# Fitting a minibinder to phage FluMu protein gp41

A surface that mixes oily and charged side chains poses a chemical problem. Covering the oily groups is usually favorable, but a charge that loses its surrounding water needs a partner in return. The largely helical site on our target, phage FluMu protein gp41, is such a surface, with methionine, leucine and tyrosine lying among acids and lysines.

Target sequence: MPNFVGKFKKGMKIGKEVHMDYELREMTTEDMLEAEVEAPLSTPMNYKAAVAARQLVRVGSYEGPFTTGMVRKLHPVDFNELTMVGLDEVAKLGEDSSPSVETD

The binder has 85 residues in three helices and faces the target mainly with the first two.

Starting sequence: SEQERKVRKTRRRAKRAIRLRRRIVRAKGDQQIPLLILEQMVDNLEFKLLQLKDSKEARKVRRRVKKLAKKVEELRREYERRRQQ

The predicted pose of the binder on its target:
Amino acid sequence: MPNFVGKFKKGMKIGKEVHMDYELREMTTEDMLEAEVEAPLSTPMNYKAAVAARQLVRVGSYEGPFTTGMVRKLHPVDFNELTMVGLDEVAKLGEDSSPSVETD
Amino acid sequence: SEQERKVRKTRRRAKRAIRLRRRIVRAKGDQQIPLLILEQMVDNLEFKLLQLKDSKEARKVRRRVKKLAKKVEELRREYERRRQQ
């Protein structure tokens, strides 16, 4: 299962450099449970940041460690996209070959 | 164009969230983790809607996401109600 590779719009500052490309591994239940210990579910933005920090394997040439704080400092557009990638991939893994059609 | 790609991507993700909601509704057992993921997806989708320029396709995606958000709120309330029993 290959990691997810993407690009930031504004980037993550690490030291004095701003890096634009990132790589995420798949989200695990452990990521979710450890994130819950760090940030309560009543603070969903902090929770999302904590989960994403655990999924990051690389940003540019920097290979970790990644902290919740680093994710929290992203531009909002980058934060939203980064956290959505992880969520979308978990939802995709649970799908079968029978597509659903929404009816209203 | 970049706008068309953003709209298409948002629509694809919205469809996936809709499918996840349906799986949760049909599933047996405790669905807290999938529901949490779904709620976060809806939050992220609603943020993305703010970035879409007005267009016929963007309006369709907005309507789908808003309907989904309402259904997910209802699903959360039902989950909490069942847990109280």

Every structure and outcome here is a computed prediction, and none has been measured. Each design changes the incumbent, meaning the best binder so far, and is ranked against it.

## Lys9Arg

Q: Binder Lys9, on helix 1, forms a salt bridge with target Glu81. How does the Lys9Arg design bind compared with the starting sequence?

A: It is predicted to bind far more weakly. Arginine only grazes target Glu81, which pairs with binder Lys48 instead, and binder Arg23 loses its hydrogen bond to the backbone of target Ala91. The charge is unchanged, so the larger head group may be a poor fit. Lysine stays.

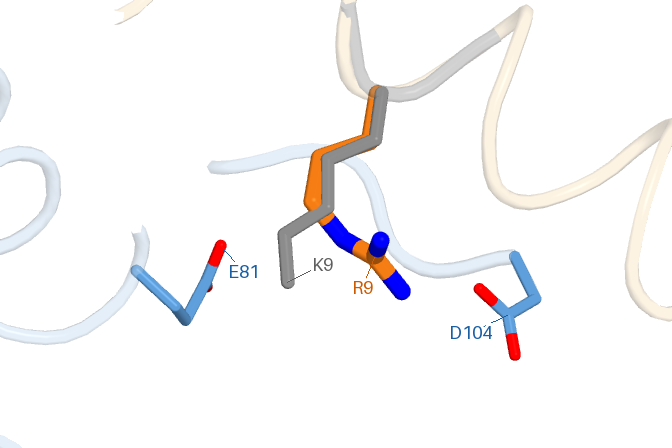
Lys9Arg, with the old side chain in gray, the new one in orange, and target Glu81 and Asp104 in blue. Only one of the repeated predictions is pictured each time, with dashes for its possible hydrogen bonds; the description keeps to bonds found in a majority of the models.

## Asp43Phe

Q: On helix 2, binder Asp43 pairs with target Lys48. Does Asp43Phe improve binding?

A: No, predicted binding is much worse, and the change is dropped. The binder cannot be placed reliably, so its new contacts are unknown. A neutral ring probably leaves the target lysine without a suitable partner.

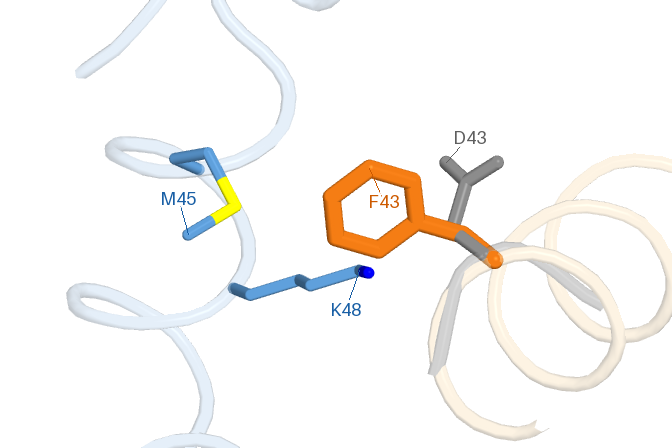
Asp43Phe laid onto the incumbent's pose, beside target Met45 and Lys48.

## Arg16His

Q: Binder Arg16, on helix 1, makes salt bridges with target Asp88 and Glu95 and lies against Ala91 and Lys92. Would you call Arg16His a gain or a loss?

A: Seemingly a large loss, as modelled, with no trustworthy arrangement of the complex. Histidine is shorter and mostly uncharged, so it probably cannot span the two acids. Arginine stays.

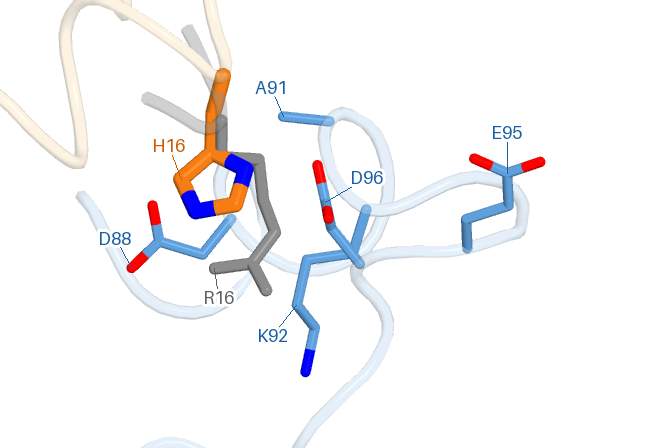
Arg16His with target Asp88, Ala91, Lys92, Glu95 and Asp96.

## Arg13His

Q: A turn earlier, binder Arg13 pairs with target Glu81 and Asp88 while resting on Met84. Is binding better after Arg13His, or not?

A: It is predicted to be far worse, so the incumbent stands. The binder's position becomes uncertain. One possibility is that histidine is too small to cover this stretch of the target.

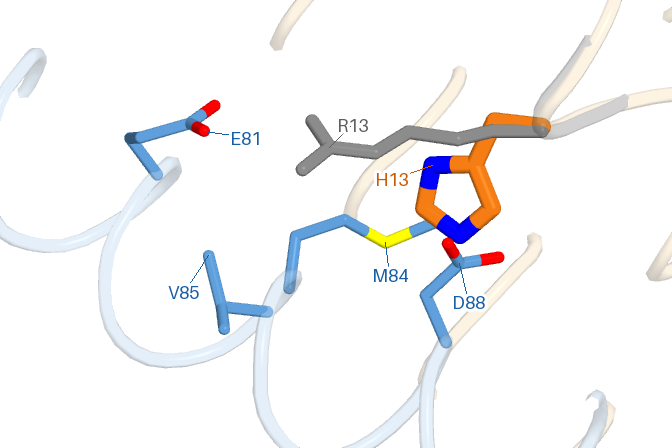
Arg13His superimposed on the incumbent's pose, with target Glu81, Met84, Val85 and Asp88.

## Asp43Trp and Gln51Glu

Q: Binder Asp43 has its salt bridge to target Lys48, while binder Gln51, farther along helix 2, just brushes target Val77. Would Asp43Trp with Gln51Glu be a gain or a loss?

A: A large predicted loss, and neither change is kept. No dependable pose emerges. Removing the salt bridge is a plausible cause, as with Asp43Phe, but the two effects cannot be separated here.

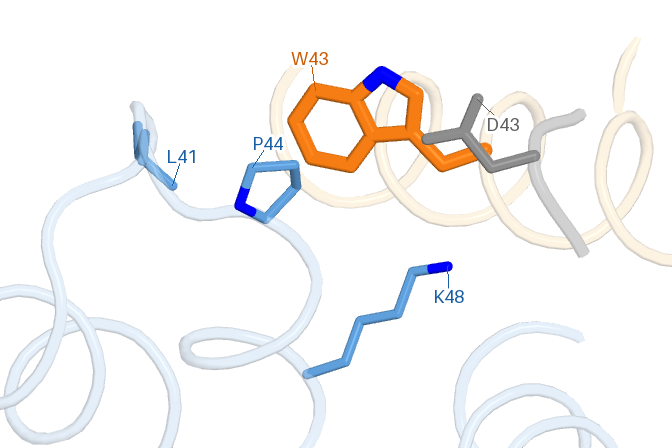
Asp43Trp near target Leu41, Pro44 and Lys48.

## Gln40Leu

Q: Binder Gln40, on helix 2, sits against target Tyr47, Lys48 and Leu87. How does the Gln40Leu design compare with the incumbent?

A: It is predicted to bind more tightly and becomes the incumbent. Leucine touches the same neighbors. An aromatic ring, a lysine's carbon chain and another leucine make largely nonpolar surroundings, which probably suit a hydrocarbon better than an amide.

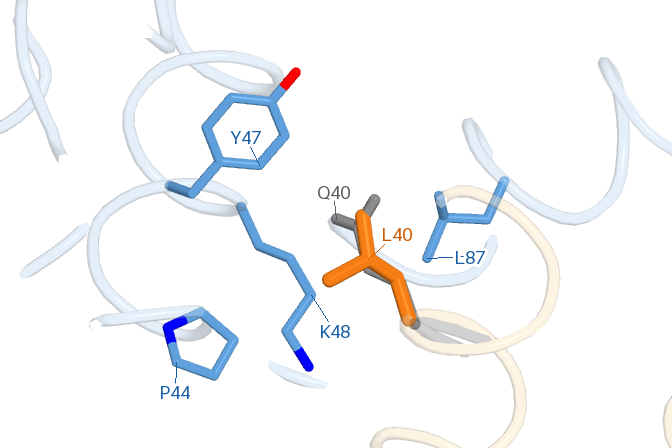
Gln40Leu among target Pro44, Tyr47, Lys48 and Leu87.

## Leu68Phe

Q: Binder Leu68, on helix 3, has no lasting contact with the target. Does Leu68Phe make the binder bind better?

A: No, computed binding falls sharply, and leucine stays. Phenylalanine makes no lasting contact either, so the interface offers no explanation. The bigger ring might disturb packing between the binder's own helices.

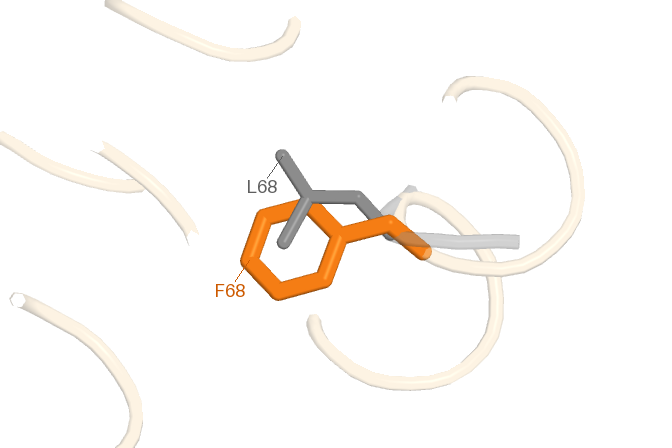
Leu68Phe, with no target residue near enough to draw.

## Asn44Leu

Q: Binder Asn44, on helix 2, hydrogen-bonds to target Lys48, Thr83 and the backbone of Asn80, and nestles against target Asn80 and Met84. In your view, is Asn44Leu a gain or a loss?

A: Apparently a heavy loss in the prediction, which finds no convincing placement for the binder. Leucine is similar in size, but its side chain cannot hydrogen-bond, likely leaving polar target groups unsatisfied. The change is dropped.

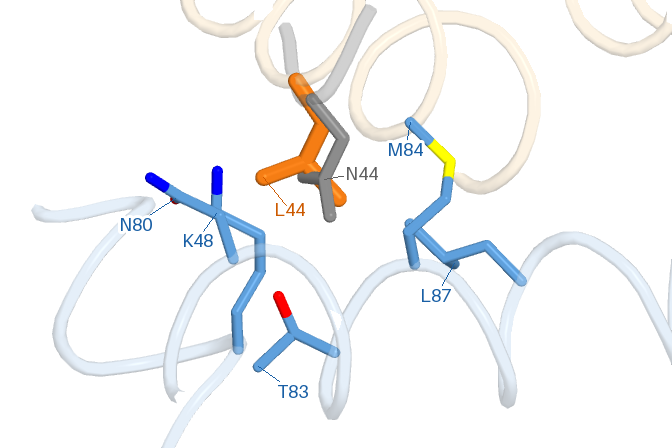
Asn44Leu with target Lys48, Asn80, Thr83, Met84 and Leu87.

## Asn44Tyr

Q: The same binder asparagine links target Lys48, Asn80 and Thr83. Is binding better after Asn44Tyr, or not?

A: It is expected to be much worse, and the pose is again unreliable. Tyrosine can hydrogen-bond, but its hydroxyl sits at the far end of a bulky ring. Both replacements suggest a need for a compact polar group, and asparagine stays.

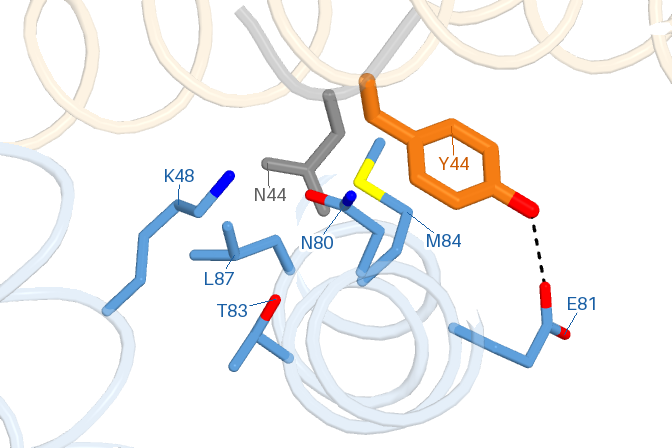
Asn44Tyr with target Lys48, Asn80, Glu81, Thr83, Met84 and Leu87.

## Lys6Glu

Q: Binder Lys6, early in helix 1, makes no consistent target contact. Would reversing its charge with Lys6Glu be a gain or a loss?

A: A predicted gain, carried forward alongside Leu40. The glutamate lightly touches target Lys9, and binder Lys48 now also lies near that lysine. A more favorable local charge balance may help, although so faint a contact is an incomplete explanation.

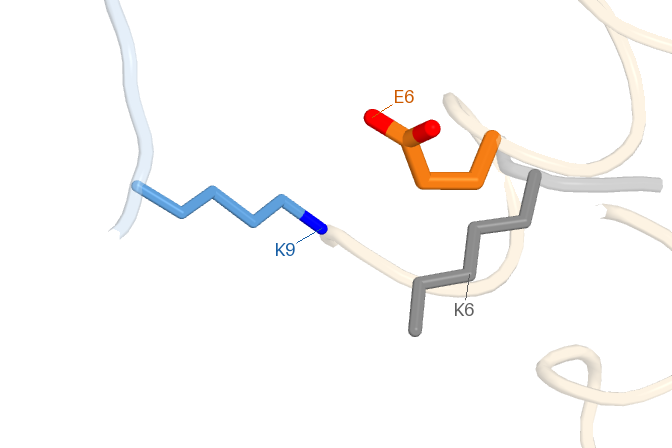
Lys6Glu beside target Lys9.

## Lys48Ser and Leu49Val

Q: On helix 2, binder Lys48 lies near the like charge of target Lys9, and binder Leu49 has no regular target partner. How does a design with Lys48Ser and Leu49Val bind compared with the incumbent?

A: More tightly, according to the prediction, and both changes are kept. Binder Ser48 hydrogen-bonds to target Asn80, while the valine finds no steady partner. Binder Glu6 now forms a salt bridge with target Lys9, and binder Phe47 reaches target Val77. Relief of repulsion may contribute, but neither change is tested alone.

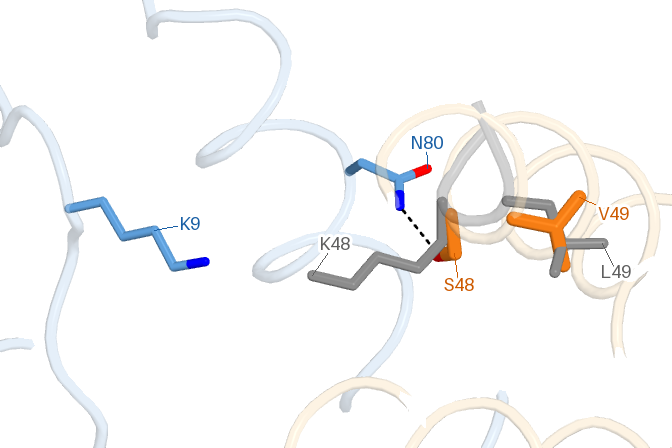
Lys48Ser and Leu49Val with target Lys9 and Asn80.

## Ile37Tyr

Q: Binder Ile37, on helix 2, rests against target Met32, Leu87 and Val90. Does Ile37Tyr strengthen binding?

A: No, predicted binding stays about the same, and isoleucine remains. Tyrosine touches target Met27, Met32, Tyr47 and Leu87, hydrogen-bonding to Tyr47. However, contact with target Val90 goes, and binder Ile33 leaves target Met32. The gains and losses may cancel.

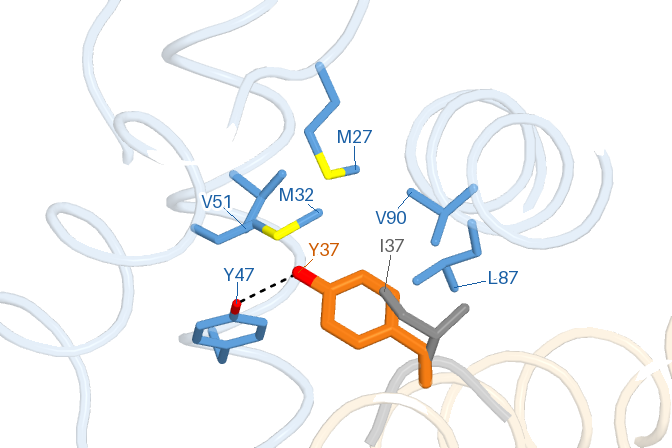
Ile37Tyr among target Met27, Met32, Tyr47, Val51, Leu87 and Val90.

## Leu40Pro and Phe47Pro

Q: Along helix 2, binder Leu40 meets target Tyr47, Lys48 and Leu87, and binder Phe47 covers target Pro76, Val77 and Asn80. Would you judge Leu40Pro with Phe47Pro a gain or a loss?

A: Seemingly a loss, as computed, and the pair is dropped. Binder Pro40 keeps leucine's neighbors and adds target Leu41, but binder Pro47 only skims target Asn80. Among other shifts, binder Glu6 loses its salt bridge. Reduced coverage and proline's tendency to distort helices could both matter, and neither change can be singled out.

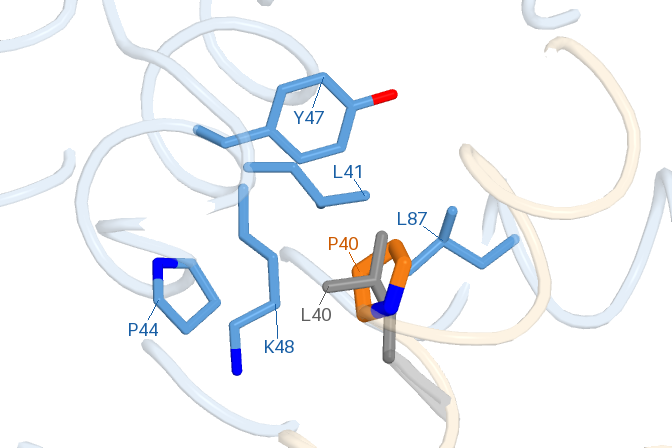
Leu40Pro with target Leu41, Pro44, Tyr47, Lys48 and Leu87.

## Leu20Tyr

Q: Binder Leu20, on helix 1, scarcely reaches target Ala91. Is binding better after Leu20Tyr, or not?

A: Not better; it is essentially unchanged in the prediction, and the incumbent stands. Tyrosine settles against target Ala91, but added contact with so small a residue may be worth little.

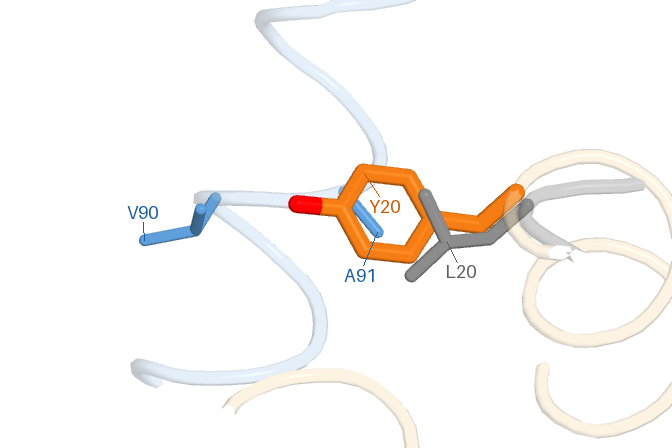
Leu20Tyr beside target Val90 and Ala91.

## Leu20Asn and Ile33Val

Q: Binder Leu20 grazes target Ala91, and binder Ile33, early in helix 2, leans on target Met32. Would Leu20Asn with Ile33Val be a gain or a loss?

A: Neither, as modelled, so the pair is not adopted. Asparagine lies against target Ala91, while the shorter valine hardly reaches target Met32. Both positions may be tolerant, or the effects may offset each other.

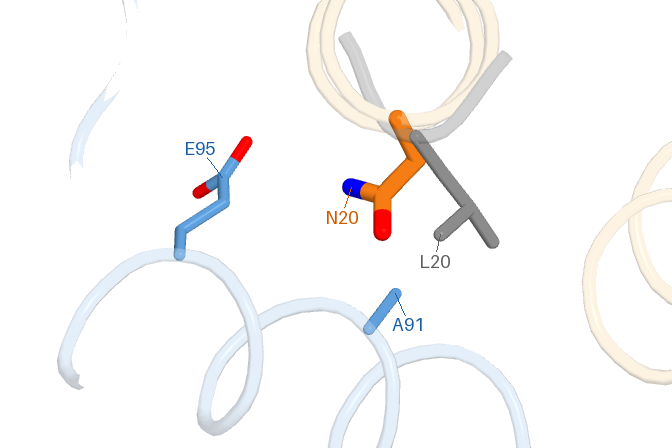
Leu20Asn beside target Ala91 and Glu95.

## Arg13Trp

Q: Binder Arg13 bridges target Glu81 and Asp88 and lies across Met84. How does the Arg13Trp design bind compared with the incumbent?

A: It is predicted to bind about as well, and arginine stays. Tryptophan covers the same residues without salt bridges, and binder Ile37 loses touch with target Met32. Broad packing may substitute for charge in a way that histidine's small ring cannot, although Arg13His is assessed in a different background.

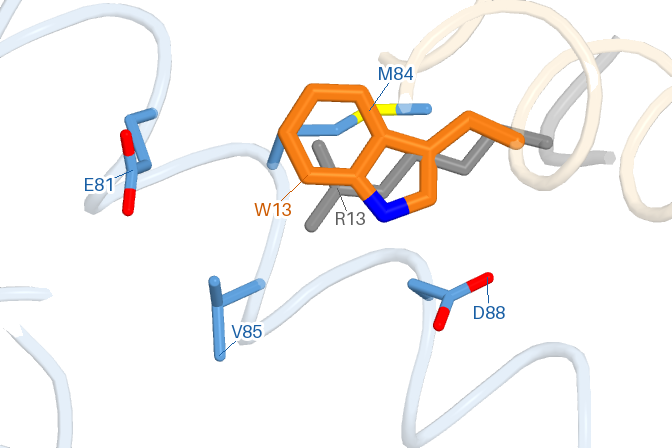
Arg13Trp with target Glu81, Met84, Val85 and Asp88.

## Gln3Asn and Arg13Trp

Q: Binder Gln3, at the start of helix 1, has no stable target contact, while binder Arg13 spans target Glu81, Met84 and Asp88. Does combining Gln3Asn with Arg13Trp improve binding?

A: No, expected binding is about the same, and neither change is kept. Tryptophan again covers arginine's partners, and asparagine finds none. The resemblance to Arg13Trp alone suggests that Gln3Asn has little effect.

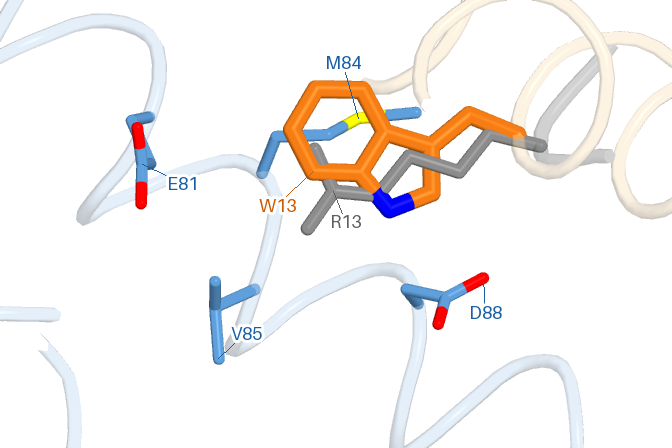
Arg13Trp in the combined design, with target Glu81, Met84, Val85 and Asp88.

## What this target wants from a binder

The best design of the series carries Lys6Glu, Gln40Leu, Lys48Ser and Leu49Val. It is predicted to bind far better than the start, with a confidently modelled interface.

Final sequence: SEQEREVRKTRRRAKRAIRLRRRIVRAKGDQQIPLLILELMVDNLEFSVLQLKDSKEARKVRRRVKKLAKKVEELRREYERRRQQ

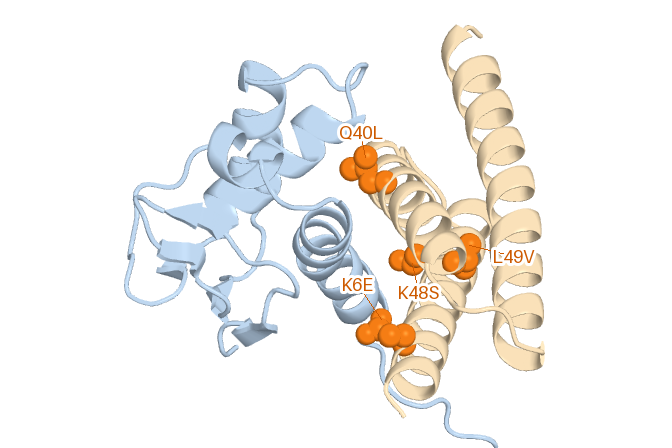
The final complex, with the target in pale blue, the binder in pale orange and side chains that differ from the start as orange spheres.

On binder helix 2, the predictions favor a nonpolar face made of Ile33, Leu36, Ile37, Leu40, Met41 and Leu45, covering the patch around target Met32, Tyr47, Met84 and Leu87. Leucine is preferred to glutamine at position 40, and binder Phe47 extends the face to target Pro76 and Val77. Short polar residues complete it: binder Asp43 pairs with target Lys48, binder Asn44 links target Lys48, Asn80 and Thr83, and binder Ser48, favored together with Val49, meets target Asn80.

On helix 1, they favor complementary charges. Binder Glu6 faces target Lys9, while binder Lys9, Arg13, Arg16, Arg19 and Arg23 follow the acidic strip of target Glu81, Asp88 and Glu95. There is some latitude: binder position 13 accepts tryptophan, and positions 20 and 37 accept tyrosine, without predicted benefit.

In the binder, the predictions argue against arginine at 9, histidine at 13 or 16, aromatic rings at 43, leucine or tyrosine at 44, paired prolines at 40 and 47, and phenylalanine at 68. They favor hydrocarbon where the target is oily, with well-fitted polar partners kept around it.